User: A histidine in a loop of elongation factor Ts from Chloroflexota sits against two helices of a 74-residue minibinder. What surrounds it?

Target: MAVDVKLVRDLRDQTGAGIMDCKEALEKSDGDMEKAIQALREKGVASATKRVGKDTNEGVIETYLHTGGRVGAMVELGCETDFVARTEEFRKLAHDICMQVAAMGPVYVEADEIEEGDDRPPAQIVLMLQPYIKNNSSSVGEMVRELAGKVGENIKVVRFTRLAVGE

Starting binder: MDFEKLEKLMKEALKESDEPVRKFLTKAFKNFYELYQATEDGDEEKTEEDEEFLEDMMEFLENLLKKLLEEAKQ

Backbone model:
């Protein structure tokens, strides 16, 4: 099936997926934009899900301390190999998540960690569900899964801590 | 947008929001205010990273608040 180049461009602009993935999704969906968007979401989720059980024994510990020294955060971002851990893109993500933690004050990494009786909105208290400050059309979890798909390794926020003077 | 204009927009959005959204906005703005005040009150020079991050946070909050207010008009 020949796929309209405009539709491929529109799908990429809407989803941020790679151009080849957008073309494939539109071909399988016979140009149906809604079906193609859903296929890309399922492909990204399925790819990241298949790797979720992979051990993340490599990674970095990254930090952020805001000017004045009154608010800071530390994050362990895990991956499968030292090669990925050394990349600038991986380390930038770890640093950006530190900044996210400092600014948004999450309590849990994942939704399944929420303690019984905690009735605060998950999008507020779960890091992976928080809107990402640097791209507020995406969650932190979506940005982590996007990088994992790009590099072909599981990436996991293992843990974080936030400190603020007087809290 | 400067801090005073953002604060006014925040107050408008809080009046138009239900309780879960109000709690989220209040916490986000409180955290932003703390970072903003630490940067403005110190004798230390602002880093480019902190300035960029504060700009990102302001843009994030502005976009969120404008979207909520636009939805409230419907």
């Amino acid at each position: 099936m020949a796929v309209d180049v405009k539709l491929v461009r529109d799908l990429r602009d809407q989803t941020g997926a790679g151009i080849m993935d957008c073309k494939e999704a539109l071909e399988k969906s016979d140009g149906d934009m809604e079906k193609a968007i859903q296929a890309l979401r399922e492909k990204g989720v399925a790819s990241a899900t298949k790797r979720v059980g992979k051990d993340t024994n490599e990674g970095v510990i990254e930090t952020y301390l805001h000017t004045g020294g009154r608010v800071g955060a530390m994050v362990e971002l895990g991956c499968e190999t030292d090669f990925v851990a050394r990349t600038e893109e991986f380390r930038k993500l770890a640093h950006d998540i530190c900044m996210q933690v400092a600014a948004m004050g999450p309590v849990y990494v994942e939704a399944d960690e929420i303690e019984e009786g905690d009735d605060r909105p998950p999008a507020q208290i779960v890091l992976m569900l928080q809107p990402y400050i640097k791209n507020n059309s995406s969650s932190v979890g979506e940005m982590v899964r996007e990088l994992a798909g790009k590099v072909g390794e599981n990436i996991k926020v293992v843990r974080f801590t936030r400190l603020a003077v007087g809290e | 947008m400067d801090f005073e204009k953002l604060e006014k927009l925040m107050k408008e959005a809080l009046k138009e929001s239900d309780e879960p959204v109000r709690k989220f906005l209040t916490k986000a703005f409180k955290n932003f205010y703390e970072l903003y005040q630490a940067t403005e009150d110190g004798d230390e020079e602002k880093t480019e990273e902190d300035e960029e991050f504060l700009e990102d946070m302001m843009e994030f909050l502005e976009n969120l608040l404008k979207k909520l207010l636009e939805e409230a008009k419907q």

Expert: That is target His66, met by binder Leu35, Thr39, Asp50 and Leu54. Nearby, target Met99, Ala103, Met104 and Ile133 offer a nonpolar surface. All structures and binding outcomes here come from computation, not experiment. Each trial makes replacements in the template, the best binder so far.

User: Trial 1 makes p.Ala38Glu and p.Phe53Trp. Ala38 grazes target His66 and Thr67, while Phe53 rests on target Met99, Ala103, Ile133 and Lys134. What happens?

Expert: Predicted affinity falls sharply. No reliable pose emerges, so contacts cannot explain the loss. Both side chains grow, making crowding one possibility.

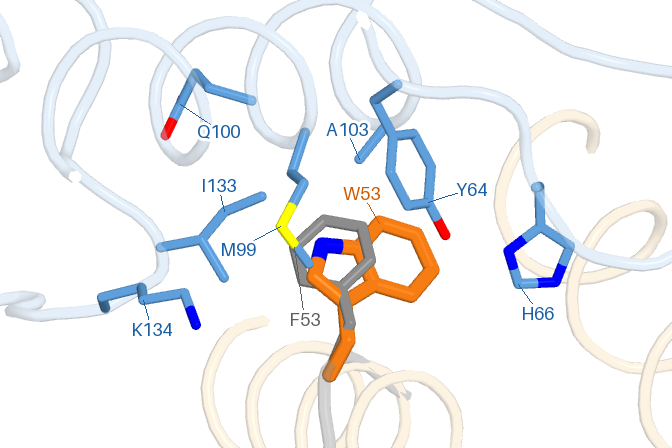
Binder p.Phe53Trp near target Met99, Ala103 and Ile133, with the old side chain gray, the new one orange and target residues blue. Throughout, dashed lines are the polar contacts of just the one model drawn; only those that persist from model to model count as bonds in the text.

User: Trial 2 pairs p.Pro20Ala with p.Glu49Asp. Pro20 brushes target Pro121; Glu49 hydrogen-bonds to target His95 and touches target Met99.

Expert: Predicted affinity holds about level, and the template stays. Ala20 rests on target Pro121, and Asp49 keeps the glutamate's partners, suggesting that a shorter acid suffices.

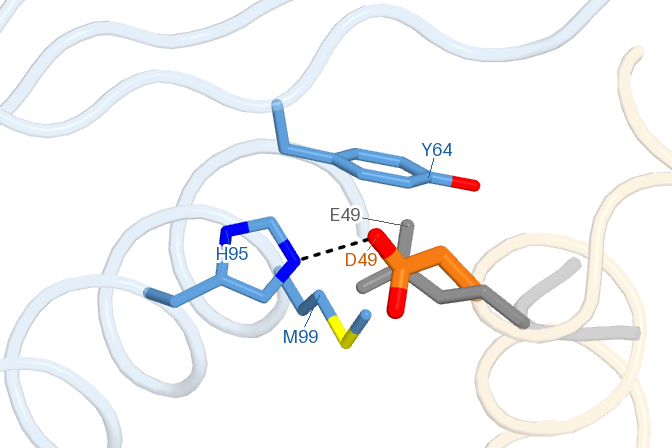
Binder p.Glu49Asp beside target Tyr64, His95 and Met99.

User: Trial 3 combines p.Phe24Trp, p.Leu35Phe and p.Met57Gln. Phe24 contacts target Met104 and Gln124; Leu35, target His66, Val71 and Ala103; and Met57, target Ala103 and Ile133.

Expert: Predicted affinity falls, and the binder's placement is uncertain. Added bulk or polarity may disturb the nonpolar packing, but no single replacement can be blamed.

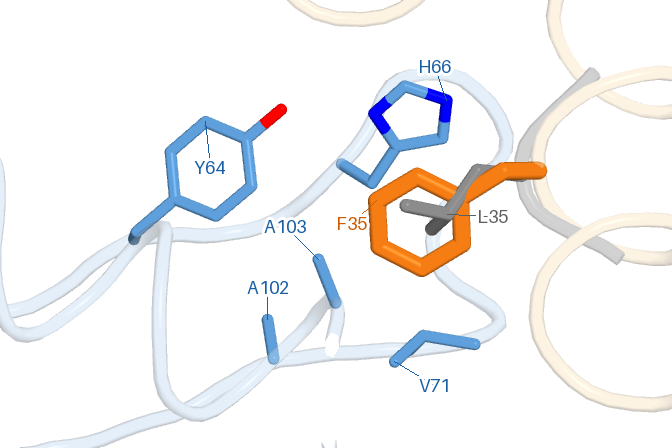
Binder p.Leu35Phe among target His66, Val71 and Ala103.

User: What about p.Lys27Leu, p.Phe53Ile and p.Phe60Gln in trial 4? Lys27 skims target Gly105, Phe53 covers the patch around target Met99, and Phe60 meets target Met104, Pro131, Ile133 and Asn136.

Expert: The result is a fall in predicted affinity, without a dependable pose. Removing two aromatic rings plausibly costs hydrophobic contact.

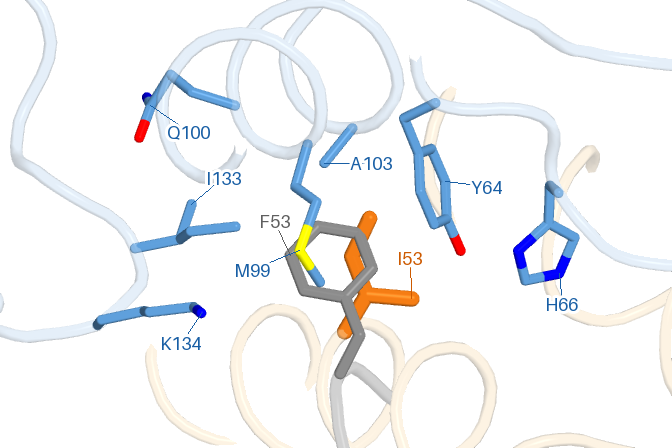
Binder p.Phe53Ile near target Met99, Ala103 and Ile133.

User: Trial 5 tries p.Leu35Tyr and p.Phe53Asp. Both original side chains lie against target Ala103.

Expert: Predicted affinity falls steeply, leaving no trustworthy contacts to inspect. Burying a charge on a nonpolar patch is probably costly, though the larger tyrosine could contribute.

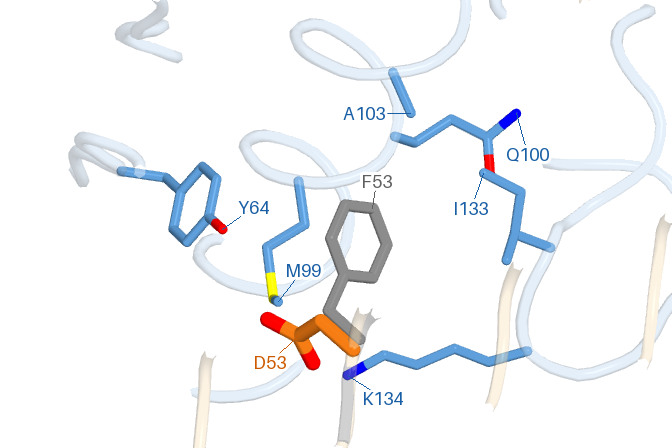
Binder p.Phe53Asp, overlaid on the template's pose, near target Met99, Ala103 and Ile133.

User: Trial 6 brings p.Lys27Arg and p.Asp50Met. Lys27 just reaches target Gly105; Asp50 hydrogen-bonds to target Tyr64 and Thr67.

Expert: There is little change in predicted affinity, and neither is kept. Arg27 approaches the similarly charged target Arg120. Met50 gives up the hydrogen bonds but lies against target Thr67, which may compensate.

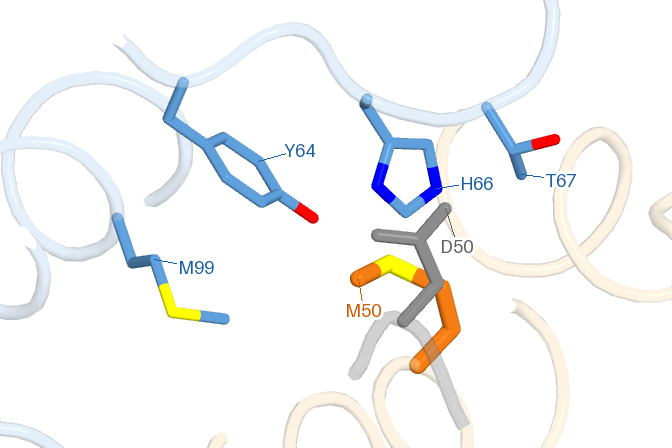
Binder p.Asp50Met beside target Tyr64, His66 and Thr67.

User: Trial 7 joins p.Leu35Met to p.Phe53Trp. Leu35 touches target His66, Val71 and Ala103, and Phe53 spans target Met99 and Ile133.

Expert: Predicted affinity is about the same, so the template stands. Met35 loses target Ala103, while Trp53 keeps the old ring's partners and adds target Gln100. Tryptophan can evidently fit, which casts suspicion on binder Glu38 in trial 1, unless Met35 is what makes room here.

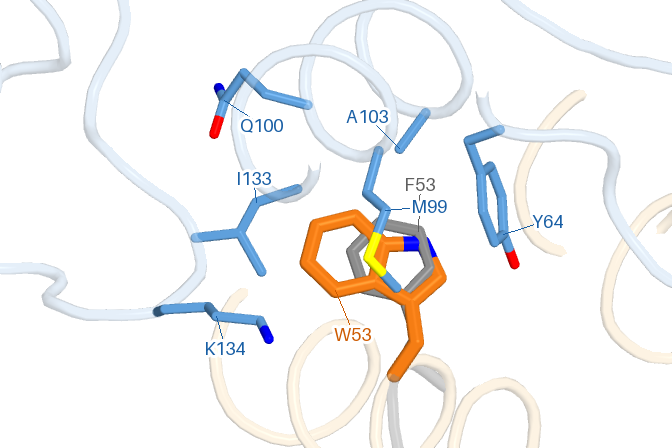
Binder p.Phe53Trp among target Met99, Gln100 and Ile133.

User: In trial 8, the replacements are p.Ala28Glu and p.Glu34Phe. Ala28 lightly touches target Met104; Glu34 lies on target Val71, near target Glu167.

Expert: A large fall in predicted affinity follows, with no credible pose. Perhaps an acid beside target Met104, or the bulky ring, outweighs any relief of charge repulsion.

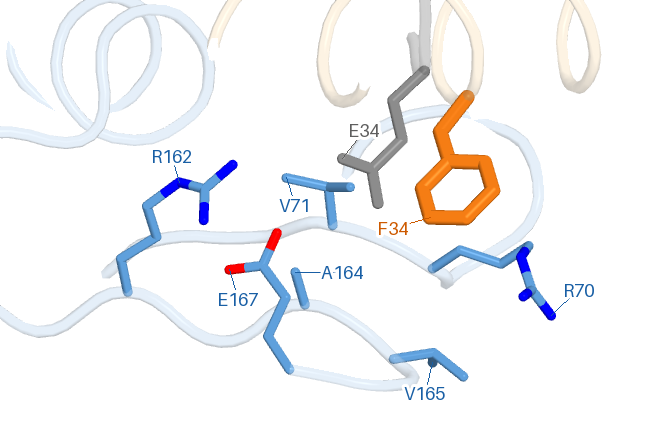
Binder p.Glu34Phe near target Arg70, Val71 and Glu167.

User: Trial 9 makes p.Asp50Leu and p.Phe53Ile. Asp50 bonds to target Tyr64 and Thr67, and Phe53 sits on the nonpolar patch.

Expert: Predicted affinity falls heavily, and the pose is unresolved. Since methionine is tolerated at binder position 50, lost hydrogen bonds alone seem insufficient. The branched side chains may fit poorly.

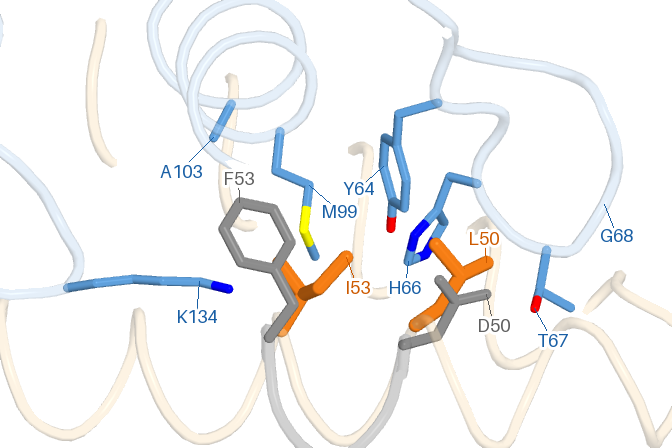
Binder p.Asp50Leu and p.Phe53Ile, overlaid on the template's pose, near target Tyr64, Thr67 and Met99.

User: How does trial 10 fare, with p.Thr39Ala and p.Asp56Leu? Thr39 hydrogen-bonds to target His66, and Asp56 grazes target Ile133 and Lys134.

Expert: Predicted affinity rises, and both enter the template. Ala39 loses the hydrogen bond, and neither new residue makes more than glancing contact. Elsewhere, binder Lys23, Phe24 and Asn31 gain contacts with target Pro121, Ala123 and Met104, respectively. Alanine and leucine favor helices, so the benefit may be indirect.

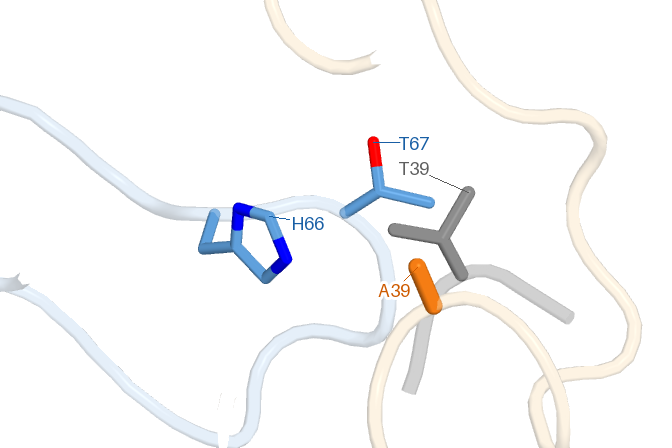
Binder p.Thr39Ala beside target His66 and Thr67.

User: Trial 11 pairs p.Ala38Asp with p.Asn63Ser. Ala38 now leans on target Arg70, while Asn63 has no consistent target partner.

Expert: With this pair predicted affinity rises, and both are carried forward. Asp38 forms a salt bridge with target Arg70, and Ser63 hydrogen-bonds to target Asn136; either could help. The glutamate of trial 1 is longer and has different neighbors, so charge alone may not be enough at binder position 38.

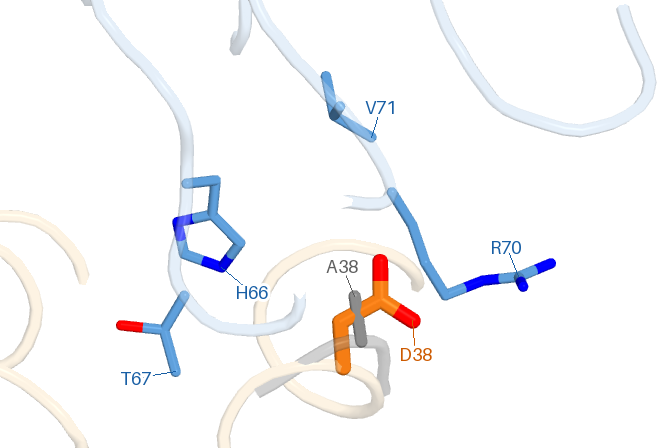
Binder p.Ala38Asp near target His66, Thr67 and Arg70.

User: Trial 12 combines p.Lys23Gln, p.Lys27His and p.Glu34Arg. Lys23 touches target Pro121, Lys27 touches target Gln124, and Glu34 sits near target Glu167.

Expert: Predicted affinity rises, making this the template. Gln23 keeps its contact, and His27 hydrogen-bonds to the backbone of target Met104 and Gly105. Arg34 meets target Val71, bonds to the backbone of target Val165 and forms a salt bridge with target Glu167. Turning repulsion into attraction probably helps despite nearby target Arg70, though that replacement is not tested alone.

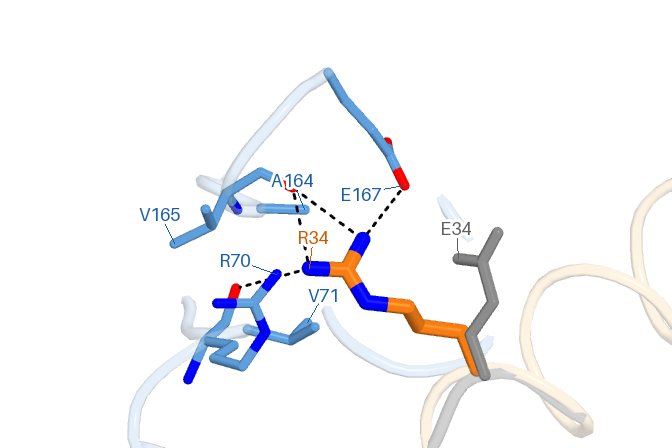
Binder p.Glu34Arg among target Arg70, Val71, Val165 and Glu167.

User: Trial 13 tries p.Asp38Ala, p.Ala39Ser and p.Met57Val. Asp38 pairs with target Arg70, Ala39 skims target His66 and Thr67, and Met57 contacts target Ala103 and Ile133.

Expert: Predicted affinity falls a long way. Ala38 cannot form the salt bridge, and Val57 keeps only target Ile133. Those losses may outweigh the hydrogen bond Ser39 makes to target His66.

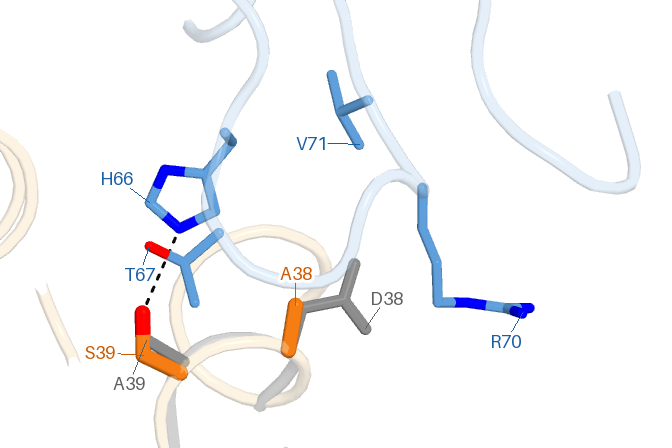
Binder p.Asp38Ala and p.Ala39Ser near target His66, Thr67 and Arg70.

User: Trial 14 brings p.Phe24Tyr and p.Arg34Met. Phe24 nestles among target Met104, Ala123, Gln124 and Pro131; Arg34 engages target Val71, Val165 and Glu167.

Expert: Here predicted affinity falls sharply. Tyr24 loses target Met104 and Pro131, and Met34 retains only target Val71. The lost polar bonds, a hydroxyl in nonpolar surroundings, or both could be responsible.

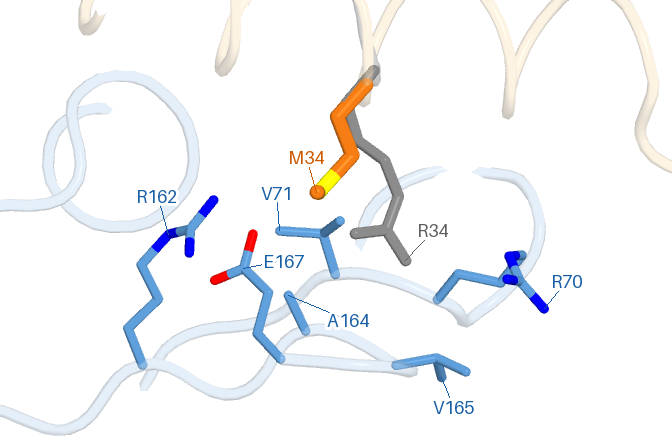
Binder p.Arg34Met near target Val71, Val165 and Glu167.

User: Trial 15 makes p.Phe29Tyr and p.Leu69Ile. Neither original residue keeps a contact with the target.

Expert: Predicted affinity rises, and the template takes both. The new residues also lack lasting target contacts, so there is no direct explanation. Binder Phe32 gains target Ala103 and Met104, and binder Pro20 gains target Pro121, while binder Met57 loses target Ala103. The helices may settle differently.

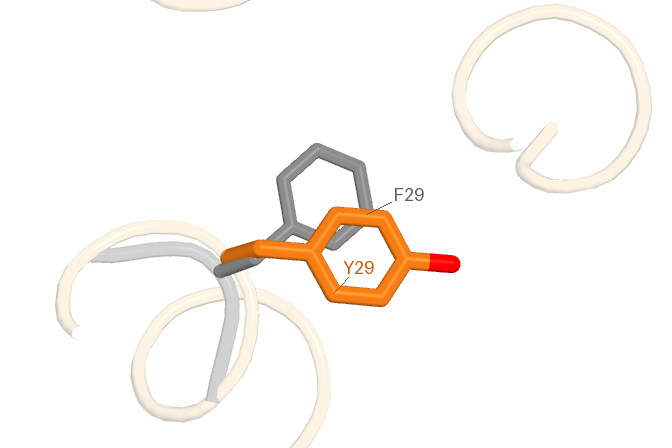
Binder p.Phe29Tyr, with no target residue close enough to draw.

User: What of p.Phe53Met and p.Phe60Leu in trial 16? Phe53 covers target Met99, Ala103, Ile133 and Lys134; Phe60 meets target Pro131, Tyr132, Ile133 and Asn136.

Expert: Predicted affinity falls. Met53 lies against target Tyr64, His66 and Met99, and Leu60 against target Met104, Pro131 and Asn136. Both lose target Ile133, suggesting that rings cover this surface better.

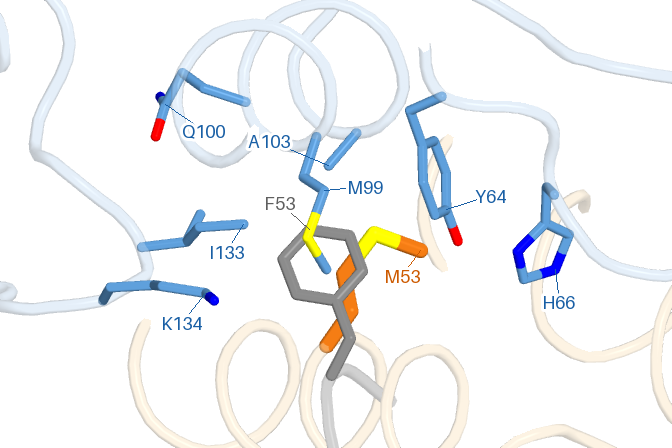
Binder p.Phe53Met among target Tyr64, His66, Met99 and Ile133.

User: Trial 17 pairs p.Pro20Met with p.Gly42Ser. Pro20 rests on target Pro121, while Gly42, in a binder loop, has no regular target partner.

Expert: Predicted affinity scarcely moves, and the template is unchanged. Met20 keeps the same partner, and Ser42 only brushes target Thr67 and Gly68. Both positions appear peripheral.

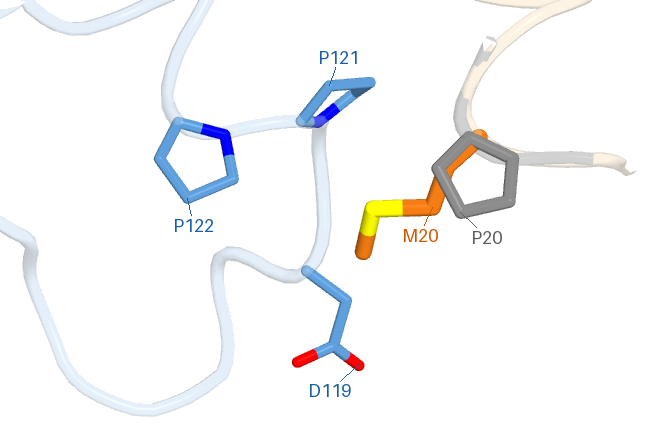
Binder p.Pro20Met beside target Asp119, Pro121 and Pro122.

User: Trial 18 puts p.Glu44Phe and p.Glu45Tyr in that loop. Both glutamates graze target Thr67, and Glu44 also skims target Gly68.

Expert: The outcome is a fall in predicted affinity. Phe44 finds no stable partner. Tyr45 bonds through its backbone to target Thr67, but binder Ala39 loses its packing there, and binder Asp50 loses its bond to that residue's backbone. The rings may unsettle the local fit.

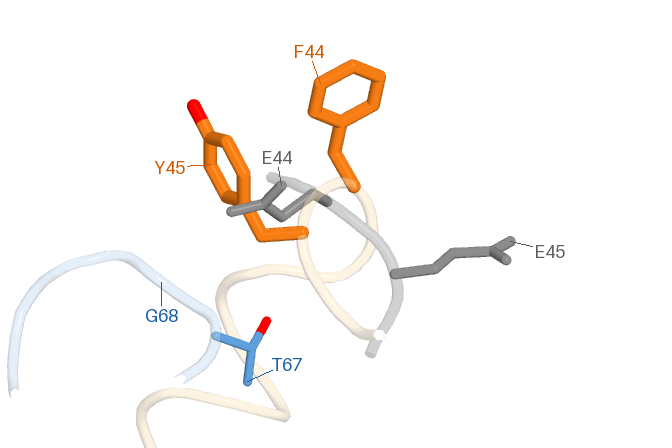
Binder p.Glu44Phe and p.Glu45Tyr near target Thr67 and Gly68.

User: Which design is best overall?

Expert: The template from trial 15, whose predicted affinity is far above the starting binder's and whose interface is confidently modelled. It carries p.Lys23Gln, p.Lys27His, p.Phe29Tyr, p.Glu34Arg, p.Ala38Asp, p.Thr39Ala, p.Asp56Leu, p.Asn63Ser and p.Leu69Ile.

Its sequence: MDFEKLEKLMKEALKESDEPVRQFLTHAYKNFYRLYQDAEDGDEEKTEEDEEFLELMMEFLESLLKKLIEEAKQ

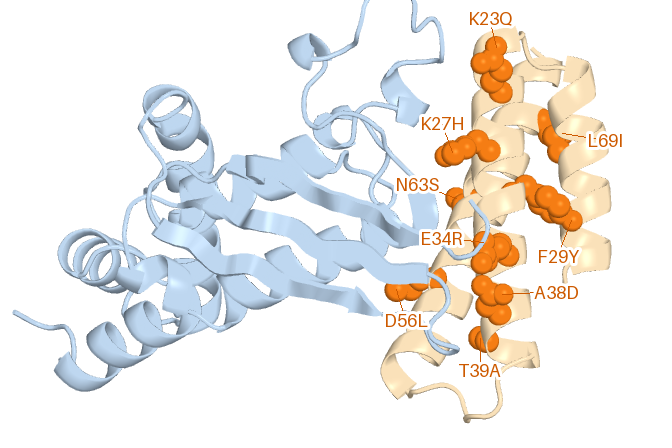
The whole final complex, with the target pale blue, the binder pale orange and side chains that differ from the start as orange spheres.

User: So what does this target want from a binder?

Expert: The predictions favor a hydrophobic center with matched charges beside it, although replacements come in groups, so individual roles are inferred. Phenylalanines at binder positions 24, 32, 53 and 60 cover the surface formed by target Met99, Ala103, Met104, Pro131 and Ile133, helped by binder Met57. Binder Leu35 and Leu54 flank target His66.

Around that center, the favored binder pairs Arg34 with target Glu167 and Asp38 with target Arg70. Binder His27 and Asn31 hydrogen-bond to the target backbone, binder Glu49 to target His95, and binder Asp50 to target Tyr64 and Thr67. A small alanine serves at binder position 39.

The predictions argue against acids at binder positions 28 and 53, giving up the rings at 53 and 60, nonpolar side chains in place of the charges at 34 and 38, and bulky aromatics at loop positions 44 and 45.